Scientist: The target is a DUF6771 family protein from Sphingomonadales, possibly a single domain of it: MQTHPDKGAMNNDFQATITATIARAPEWIRQELLSKEKATRARAEEALAAMIAVALQQTDGDMLGR

The starting antibody Fv, numbered sequentially along each chain, is: VH: EVQLVQSGRGLVRPGGSLRLSCAASGFTFSDSDMSWVRQGPGMGLEWVSTISGDLEIRYYVDSVKGRFTISRDNSKDTLFLHMTSLRAEDTAVYYCAKANDEGNPDDDFASWGQGTLVTVSS VL: DIVMTQSPSTLSASVGDRVTITCRASQSVSKWLAWYQQKPGKAPKLLMYKVSTLQTGVPSRFSGSGSGTEFTLTISSLQTDDFATYYCQKAFVFLLTFGPGTKVEIK

Co-folded model of the target and the binder:
Amino acid sequence: MQTHPDKGAMNNDFQATITATIARAPEWIRQELLSKEKATRARAEEALAAMIAVALQQTDGDMLGR
Amino acid sequence: EVQLVQSGRGLVRPGGSLRLSCAASGFTFSDSDMSWVRQGPGMGLEWVSTISGDLEIRYYVDSVKGRFTISRDNSKDTLFLHMTSLRAEDTAVYYCAKANDEGNPDDDFASWGQGTLVTVSS
Amino acid sequence: DIVMTQSPSTLSASVGDRVTITCRASQSVSKWLAWYQQKPGKAPKLLMYKVSTLQTGVPSRFSGSGSGTEFTLTISSLQTDDFATYYCQKAFVFLLTFGPGTKVEIK
């Protein structure tokens, strides 16, 4: 199983990218994730997932290097 | 005070290319998401593109994907829009804009540049 | 995708009039709606966000209401500085959507 190396030059780029994207999520997404209404919550989940997917597609790394 | 100062007007033929710039001051530019919003003649406002802060994640409206590239130079506090394969429909005033993102980021554009007219004409 | 509409498209009014502008969304946008004012040759100016929260420096004669799919901007007593075009806006990921605008002009 291939994992990130412990070497100092390597890092967890995917986790860092996802964390940074979540940190920049707009207020409407943040609040609607807590909604009691399933449809409202689901669109916030979809919106956040779309932001993450775009960010990962722009990362040079293992996702594209295969 | 937040200031966004844009490059001058551009005139280009269909299929041509142009790069717009927006010089920022009065805030920590590298922490801010930056956007372009355009307005065609006699038309409403249309969001074009957003670039996130440190990671420079780029988002585009479908009509410009593959033709426009948003970028930033955080060492010079400058936002760019590189436009290629320009069409008549791209004729508009282009504004750079900054959302209020102190505390919680939002999508409400509190600060705007003065606008740059781009004319795409045969 | 969410389609925003505004009514009326143009409104003629006199100083001192109460003016109401309506914005409608094709799907619920909950409370995530902003209003902008734009004068000819100028960039838009944020008036209010989250339906009814005034941006700093905006006069109290401006107010907003609504939720879900229908929202209003009200100017309680129109002043000369208020003749402009007004846009509603909903941010949605990868598609920040503005309404088509309402022009408020002198009767």
């Amino acid at each position: 199983m291939q994992t990130h190396p412990d070497k100092g030059a390597m890092n967890n780029d995917f986790q860092a990218t996802i964390t940074a994207t979540i940190a920049r999520a707009p207020e409407w997404i943040r609040q609607e994730l807590l909604s009691k209404e399933k449809a409202t919550r689901a669109r916030a989940e979809e919106a956040l997932a779309a932001m993450i997917a775009v960010a990962l597609q722009q990362t040079d790394g293992d996702m594209l290097g295969r | 005070e937040v200031q966004l100062v844009q490059s001058g007007r551009g005139l280009v033929r269909p299929g041509g290319s142009l790069r717009l710039s927006c010089a920022a001051s009065g805030f920590t530019f590298s922490d801010s998401d930056m956007s372009w919003v355009r307005q065609g003649p006699g038309m409403g406002l249309e969001w074009v593109s957003t670039i996130s802060g440190d990671l420079e994640i780029r988002y585009y409206v479908d009509s410009v994907k593959g033709r426009f590239t948003i970028s930033r130079d955080n060492s010079k506090d400058t936002l760019f829009l590189h436009m290629t394969s320009l069409r008549a429909e791209d004729t508009a005033v282009y504004y750079c804009a900054k959302a209020n993102d102190e505390g919680n980021p939002d999508d409400d554009f509190a600060s705007w540049g003065q606008g740059t007219l781009v004319t795409v004409s045969s | 995708d969410i389609v925003m509409t505004q009514s009326p498209s143009t409104l003629s009014a006199s100083v001192g009039d109460r003016v109401t502008i309506t914005c409608r969304a094709s799907q619920s946008v909950s409370k995530w709606l902003a209003w902008y004012q734009q004068k000819p040759g100028k960039a838009p100016k944020l008036l209010m966000y989250k339906v009814s929260t005034l941006q700093t420096g905006v006069p109290s004669r401006f107010s907003g209401s609504g939720s879900g799919t229908e929202f209003t901007l009200t100017i309680s007593s129109l002043q000369t500085d208020d003749f402009a075009t007004y846009y509603c806006q909903k941010a949605f990921v990868f598609l920040l959507t503005f309404g088509p605008g309402t022009k408020v002009e002198i009767k």

Colleague: All structures and outcomes here are computed predictions, untested by experiment.

Scientist: If I introduce heavy-chain Ile57Met and Tyr59Phe with light-chain Ser30Thr and Phe94Trp, does binding go down?

Colleague: Yes, predicted binding drops sharply, and no reliable pose emerges. Originally, heavy-chain Ile57 and Tyr59 and light-chain Phe94 all rest against target Val54. Reshaping them together may spoil that hydrophobic fit.

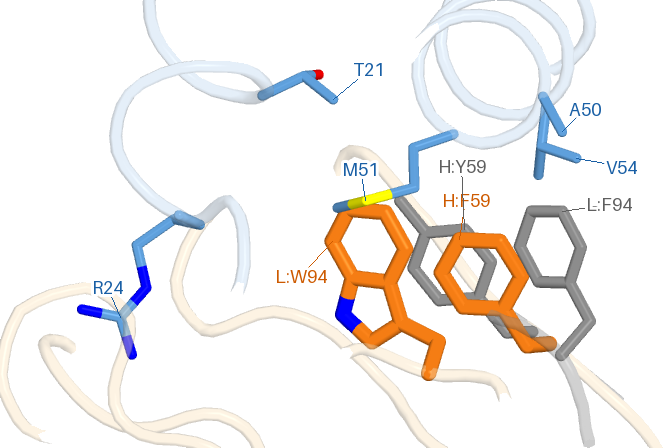
Light-chain Phe94Trp and heavy-chain Tyr59Phe overlaid on the earlier pose, with old side chains gray, new ones orange, and target residues including Met51 and Val54 blue. Here and below, any dashes link polar atoms that lie close in one sampled model; the text counts only contacts that most of the models share.

Scientist: What do heavy-chain Asp33Glu, Ile57Phe and Asn104Asp do to affinity?

Colleague: They lower predicted affinity greatly, leaving the pose uncertain. Asp33 forms a salt bridge with target Arg24; glutamate keeps the charge but reaches farther. Phenylalanine may also crowd target Val54 and Ala55.

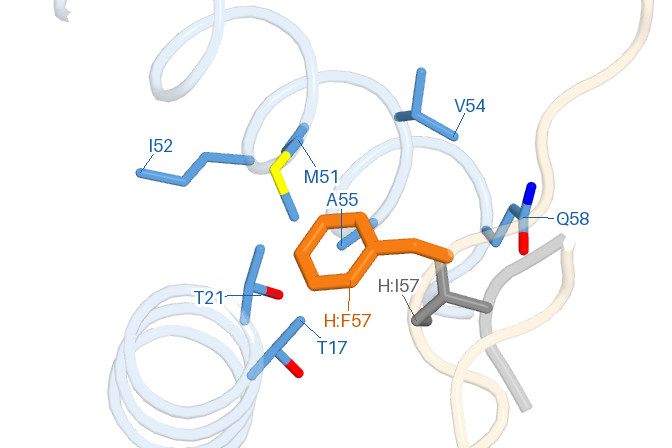
Heavy-chain Ile57Phe overlaid on the earlier pose, near target Val54 and Ala55.

Scientist: With heavy-chain Asp33Asn, Tyr59Met and Pro105Arg plus light-chain Lys90Asn, is the complex more or less stable?

Colleague: Far less stable in the model, with no trustworthy arrangement. Asparagine removes the charge that pairs with target Arg24, while arginine replaces a proline lying against that same residue and could repel it.

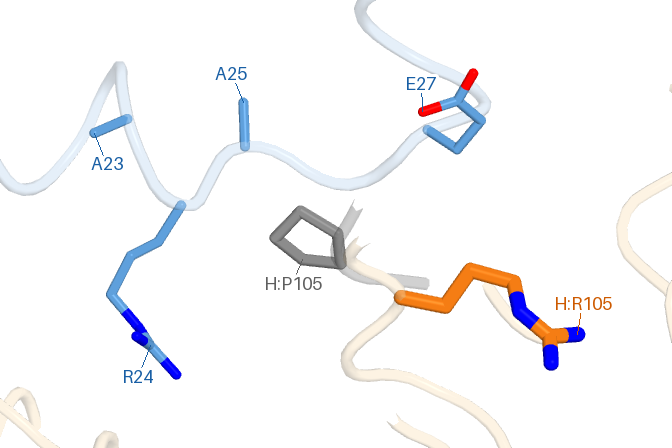
Heavy-chain Pro105Arg with target Arg24 and Glu27.

Scientist: Are heavy-chain Ser32Asn, Ile57Val and Asp101Glu with light-chain Phe92Leu gain-of-affinity substitutions?

Colleague: No, together they cut predicted affinity severely, and the pose is unresolved. Ser32 and Asp101 make little or no contact, so I suspect altered packing where Ile57 meets target Val54 and Ala55, or Phe92 meets target Trp28 and Arg43.

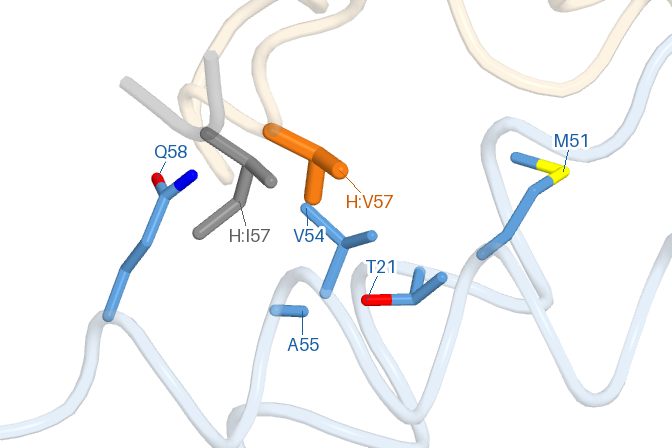
Heavy-chain Ile57Val overlaid on the earlier pose, near target Val54 and Ala55.

Scientist: Were the binder to carry heavy-chain Asp33Trp, Ile57Thr and Arg58Gln with light-chain Ser30Gly, how would it fare?

Colleague: Likely far worse than the incumbent, with no dependable pose. Tryptophan cannot replace Asp33's salt bridge to target Arg24. Arg58 bonds to target Gln58 through its backbone, which glutamine could in principle also do.

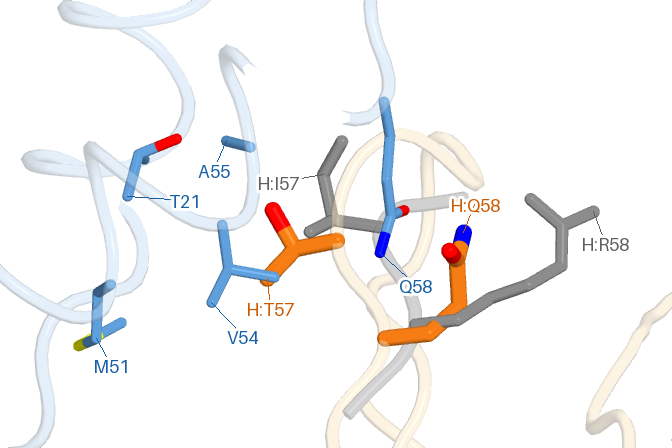
Heavy-chain Ile57Thr and Arg58Gln overlaid on the earlier pose, near target Val54 and Gln58.

Scientist: Is binding gained or reduced with heavy-chain Leu55Val and light-chain Lys90Phe, Val93Leu and Phe94Lys?

Colleague: Greatly reduced, by prediction, with no clear placement. Lysine brings charge where Phe94 covers target Ala50, Met51 and Val54, a plausibly costly mismatch. Valine also shortens the side chain touching target Thr17 and Ala20.

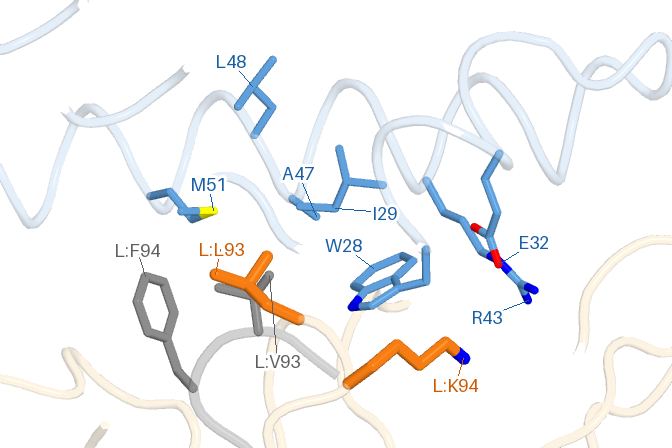
Light-chain Val93Leu and Phe94Lys with target Trp28, Ala47 and Met51.

Scientist: If I introduce heavy-chain Gly103Ile with light-chain Ser30Asn and Phe92Met, does binding go down?

Colleague: No, predicted binding goes up, and this variant becomes the incumbent. Ser30 only grazes the target, whereas the longer asparagine hydrogen-bonds to target Glu32. Flexible Met92 preserves the packing on target Trp28 and Arg43, and Ile103 makes no lasting contact. Elsewhere, heavy-chain Asn100 gains hydrogen bonds to target Arg24 while heavy-chain Pro105 loses contacts, so the credit cannot be assigned.

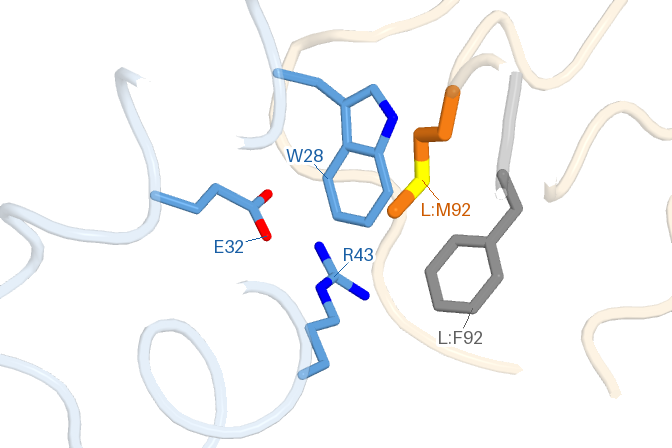
Light-chain Phe92Met with target Trp28, Glu32 and Arg43.

Scientist: What do heavy-chain Gly53Ser, Arg58Trp, Asn100Tyr and Glu102Gly do to affinity?

Colleague: They lower it steeply in the prediction, and no credible pose remains. In the incumbent, Gly53 skims target Arg24, Asn100 hydrogen-bonds to it and Glu102 pairs with its charge. Disturbing all three may be too much.

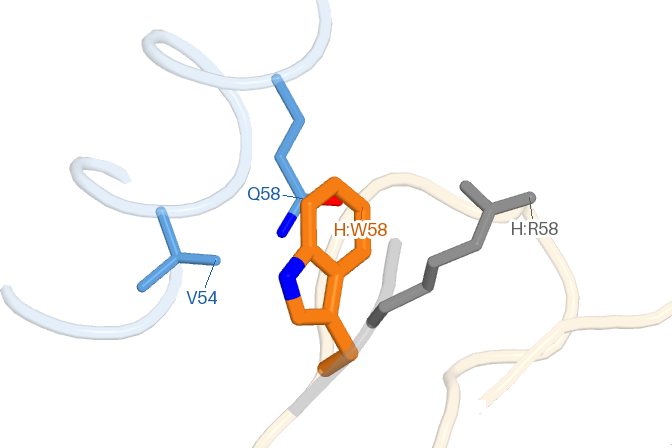
Heavy-chain Arg58Trp overlaid on the earlier pose, near target Val54 and Gln58.

Scientist: With heavy-chain Leu55His and light-chain Lys31Tyr, Lys50Tyr and Met92Leu, is the complex more or less stable?

Colleague: Much less stable, as modelled, and its geometry is uncertain. Lys31 hydrogen-bonds to target Gln31, and Lys50 forms a salt bridge with target Glu27. Neutral, bulky tyrosines probably suit that polar patch poorly.

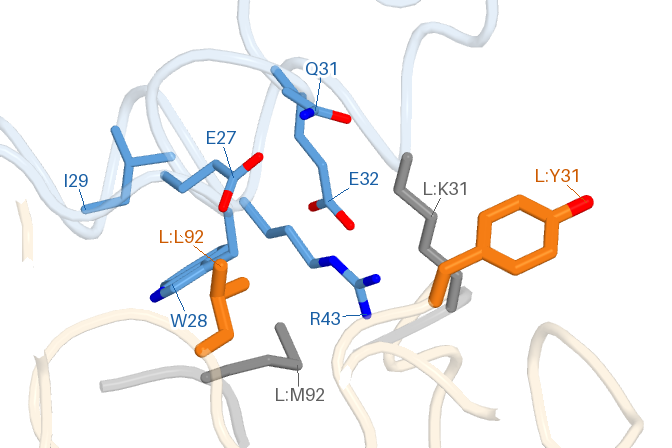
Light-chain Met92Leu and Lys31Tyr overlaid on the earlier pose, near target Trp28 and Gln31.

Scientist: Are heavy-chain Glu56Gly and Glu102Pro with light-chain Val93Leu and Phe94Leu gain-of-affinity substitutions?

Colleague: Yes, as a set they improve predicted affinity and give the new incumbent. Leu93 keeps valine's packing on target Pro26 and backbone bond to target Trp28. Leu94 stays on target Met51 and trades Pro26 for Ala47. Position 56 remains peripheral. Pro102 gives up the salt bridge to target Arg24, so that pairing appears dispensable, while heavy-chain Gly53 gains a backbone bond there.

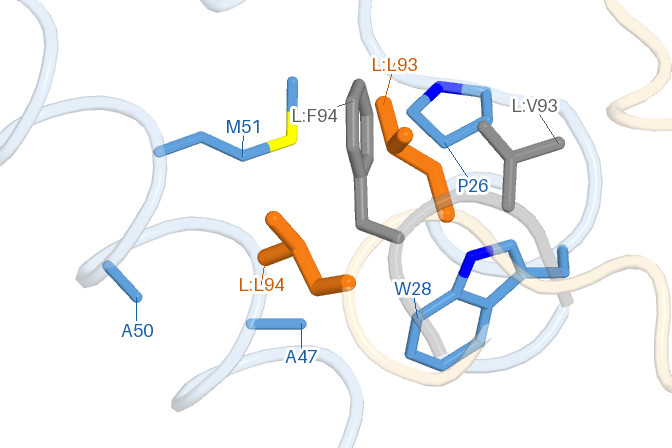
Light-chain Val93Leu and Phe94Leu with target Pro26, Trp28, Ala47 and Met51.

Scientist: Were the binder to carry heavy-chain Gly53His, Arg58Asn and Tyr59Phe with light-chain Asn30Tyr, how would it fare?

Colleague: Likely far worse than the incumbent, and in a different pose. Tyr30 lies against target Trp28, Glu46 and Ala47 instead of bonding to Glu32. Asn58 loses arginine's grip on target Gln58, and Phe59 moves from target Val54 to Gln58. His53 does bond to target Arg24, but new contacts need not mean a better complex.

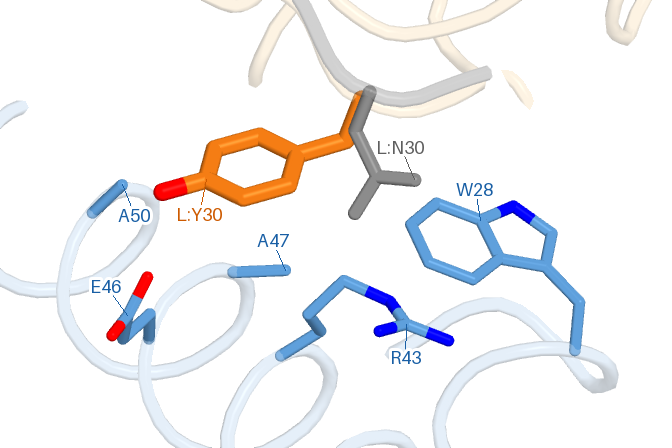
Light-chain Asn30Tyr near target Trp28, Glu46 and Ala47, with the old binder overlaid on the new pose.

Scientist: Is binding gained or reduced with heavy-chain Asp33Ser, Gly53Ile and Gly56Glu plus light-chain Leu94Tyr?

Colleague: Heavily reduced, the model suggests, with no convincing pose. Serine forfeits the salt bridge to target Arg24, and isoleucine adds bulk where glycine's backbone approaches it. Tyrosine may also fit poorly against target Ala47 and Met51.

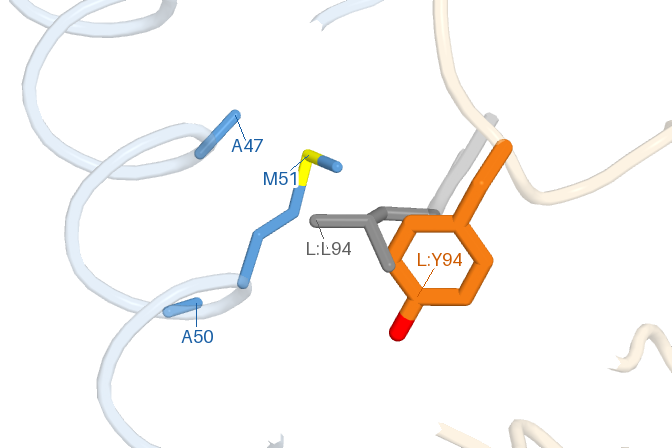
Light-chain Leu94Tyr overlaid on the earlier pose, near target Ala47 and Met51.

Scientist: If I introduce heavy-chain Ser52Leu, Ile57Thr, Pro105Ser and Asp107Ala, does binding go down?

Colleague: No, predicted binding rises, making this the incumbent. Thr57, branched like isoleucine, still sits on target Val54 and Ala55, and Leu52 just reaches target Met51. Ser105 loses a backbone bond to target Glu27, and Ala107 lets go of target Pro26 and Trp28. The gain may be indirect: heavy-chain Asp54 now forms a salt bridge with target Arg24, and heavy-chain Tyr59 bonds to target Met51's backbone. Ile57Thr also appeared in a poor variant, so its companions matter.

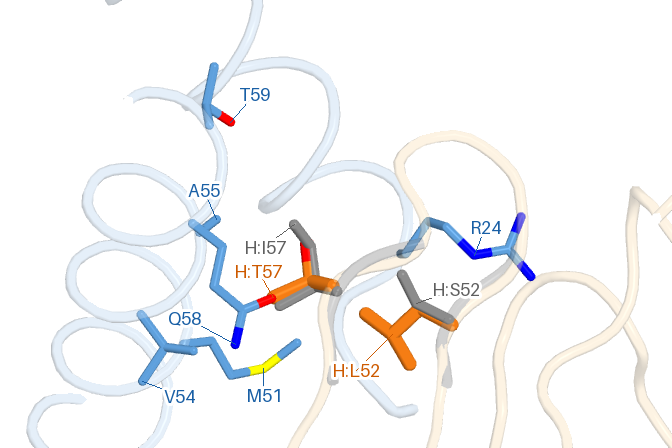
Heavy-chain Ile57Thr and Ser52Leu with target Arg24, Met51, Val54 and Ala55.

Scientist: What do heavy-chain Ser32Asn, Tyr59Val and Ser105Trp with light-chain Leu94Ala do to affinity?

Colleague: They lower expected affinity drastically, leaving no reliable pose. Tyr59 and Leu94 both cover target Met51. Shrinking them probably exposes that patch, and valine lacks tyrosine's hydrogen-bonding hydroxyl.

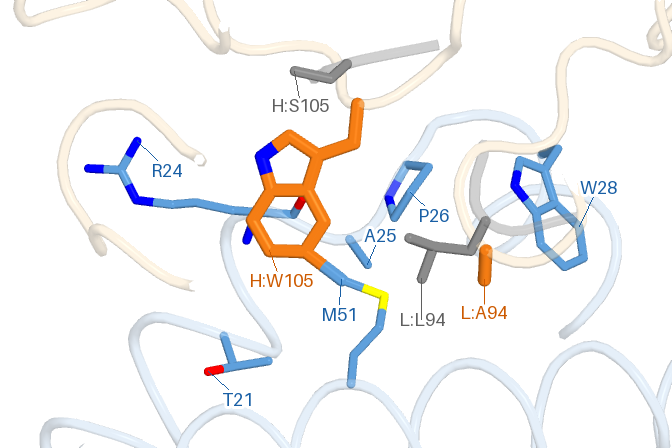
Heavy-chain Ser105Trp and light-chain Leu94Ala with target Arg24, Pro26 and Met51.

Scientist: With heavy-chain Ser32Ala, Gly53Ser and Asp106Lys plus light-chain Lys31Gly, is the complex more or less stable?

Colleague: Far less stable by prediction, with the placement unresolved. Lysine might seem to relieve the like-charge pairing of Asp106 with target Glu27, but Asp106 also hydrogen-bonds to that residue's backbone. Gly31 meanwhile has no side chain to reach target Gln31.

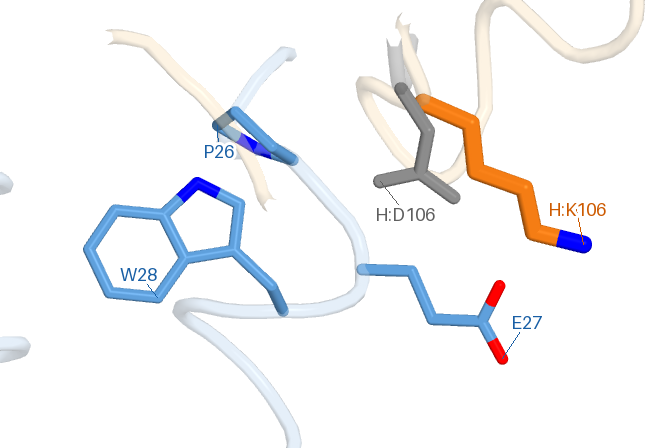
Heavy-chain Asp106Lys overlaid on the earlier pose, near target Glu27.

Scientist: Are heavy-chain Gly53Arg and Ser105Asp with light-chain Ser28Gly and Leu95Ala gain-of-affinity substitutions?

Colleague: No, they reduce predicted affinity. Two light contacts become likely repulsions: Arg53 beside target Arg24, and Asp105 beside target Glu27. Ala95 loses most of leucine's packing on target Trp28, though Gly28 keeps the backbone bond to target Arg43. The salt bridges from heavy-chain Asp33 to target Arg24 and heavy-chain Arg58 to target Asp62 also disappear.

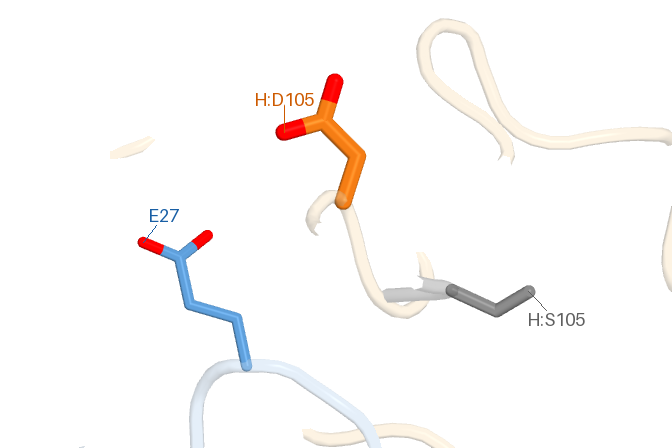
Heavy-chain Ser105Asp near target Glu27, with the old binder overlaid on the new pose.

Scientist: Were the binder to carry heavy-chain Asp33Gly and Arg58Thr with light-chain Ser28Glu and Trp32Leu, how would it fare?

Colleague: Likely far worse than the incumbent, without a settled pose. The charges pairing with target Arg24 and Asp62 are removed. Trp32 spans target Glu27, Trp28 and Gln31 and hydrogen-bonds to Glu32; leucine offers neither its breadth nor its donor.

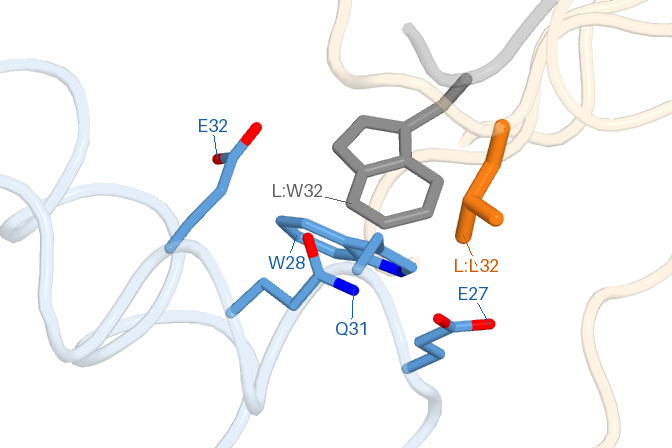
Light-chain Trp32Leu overlaid on the earlier pose, near target Glu27, Trp28, Gln31 and Glu32.

Scientist: Which design comes out best overall?

Colleague: The one accumulating heavy-chain Ser52Leu, Glu56Gly, Ile57Thr, Glu102Pro, Gly103Ile, Pro105Ser and Asp107Ala with light-chain Ser30Asn, Phe92Met, Val93Leu and Phe94Leu. It is predicted to be far better than the start, with moderate confidence in its interface.

Its sequence is: VH: EVQLVQSGRGLVRPGGSLRLSCAASGFTFSDSDMSWVRQGPGMGLEWVSTILGDLGTRYYVDSVKGRFTISRDNSKDTLFLHMTSLRAEDTAVYYCAKANDPINSDADFASWGQGTLVTVSS VL: DIVMTQSPSTLSASVGDRVTITCRASQSVNKWLAWYQQKPGKAPKLLMYKVSTLQTGVPSRFSGSGSGTEFTLTISSLQTDDFATYYCQKAMLLLLTFGPGTKVEIK

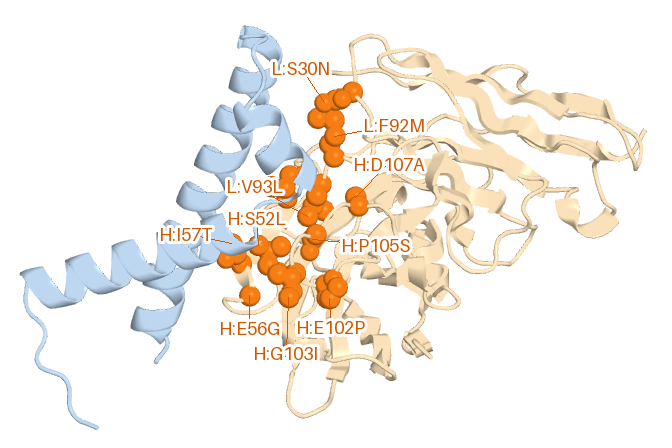
The whole final complex, with the target pale blue, the binder pale orange and side chains differing from the start as orange spheres.

Scientist: So what does this target want from a binder?

Colleague: The substitutions always come in groups, so each preference is an inference. The predictions favor acidic partners for target Arg24, namely heavy-chain Asp33 and Asp54, and basic partners for target Glu27 and Asp62, namely light-chain Lys50 and heavy-chain Arg58. Hydrogen-bond donors at light-chain Asn30, Lys31 and Trp32 suit target Gln31 and Glu32.

They also favor well-fitted packing: light-chain Trp32, Met92 and Leu95 around target Trp28; light-chain Leu93 on target Pro26; light-chain Leu94 and heavy-chain Tyr59 on target Met51; heavy-chain Thr57 on target Val54 and Ala55; and heavy-chain Leu55 on target Thr17 and Ala20.

Every variant replacing heavy-chain Asp33, Gly53, Arg58 or Tyr59 fares worse. The predictions argue against changing those, adding like charges beside target Arg24 or Glu27, or shrinking the hydrophobic cover over target Trp28 and Met51 to alanine.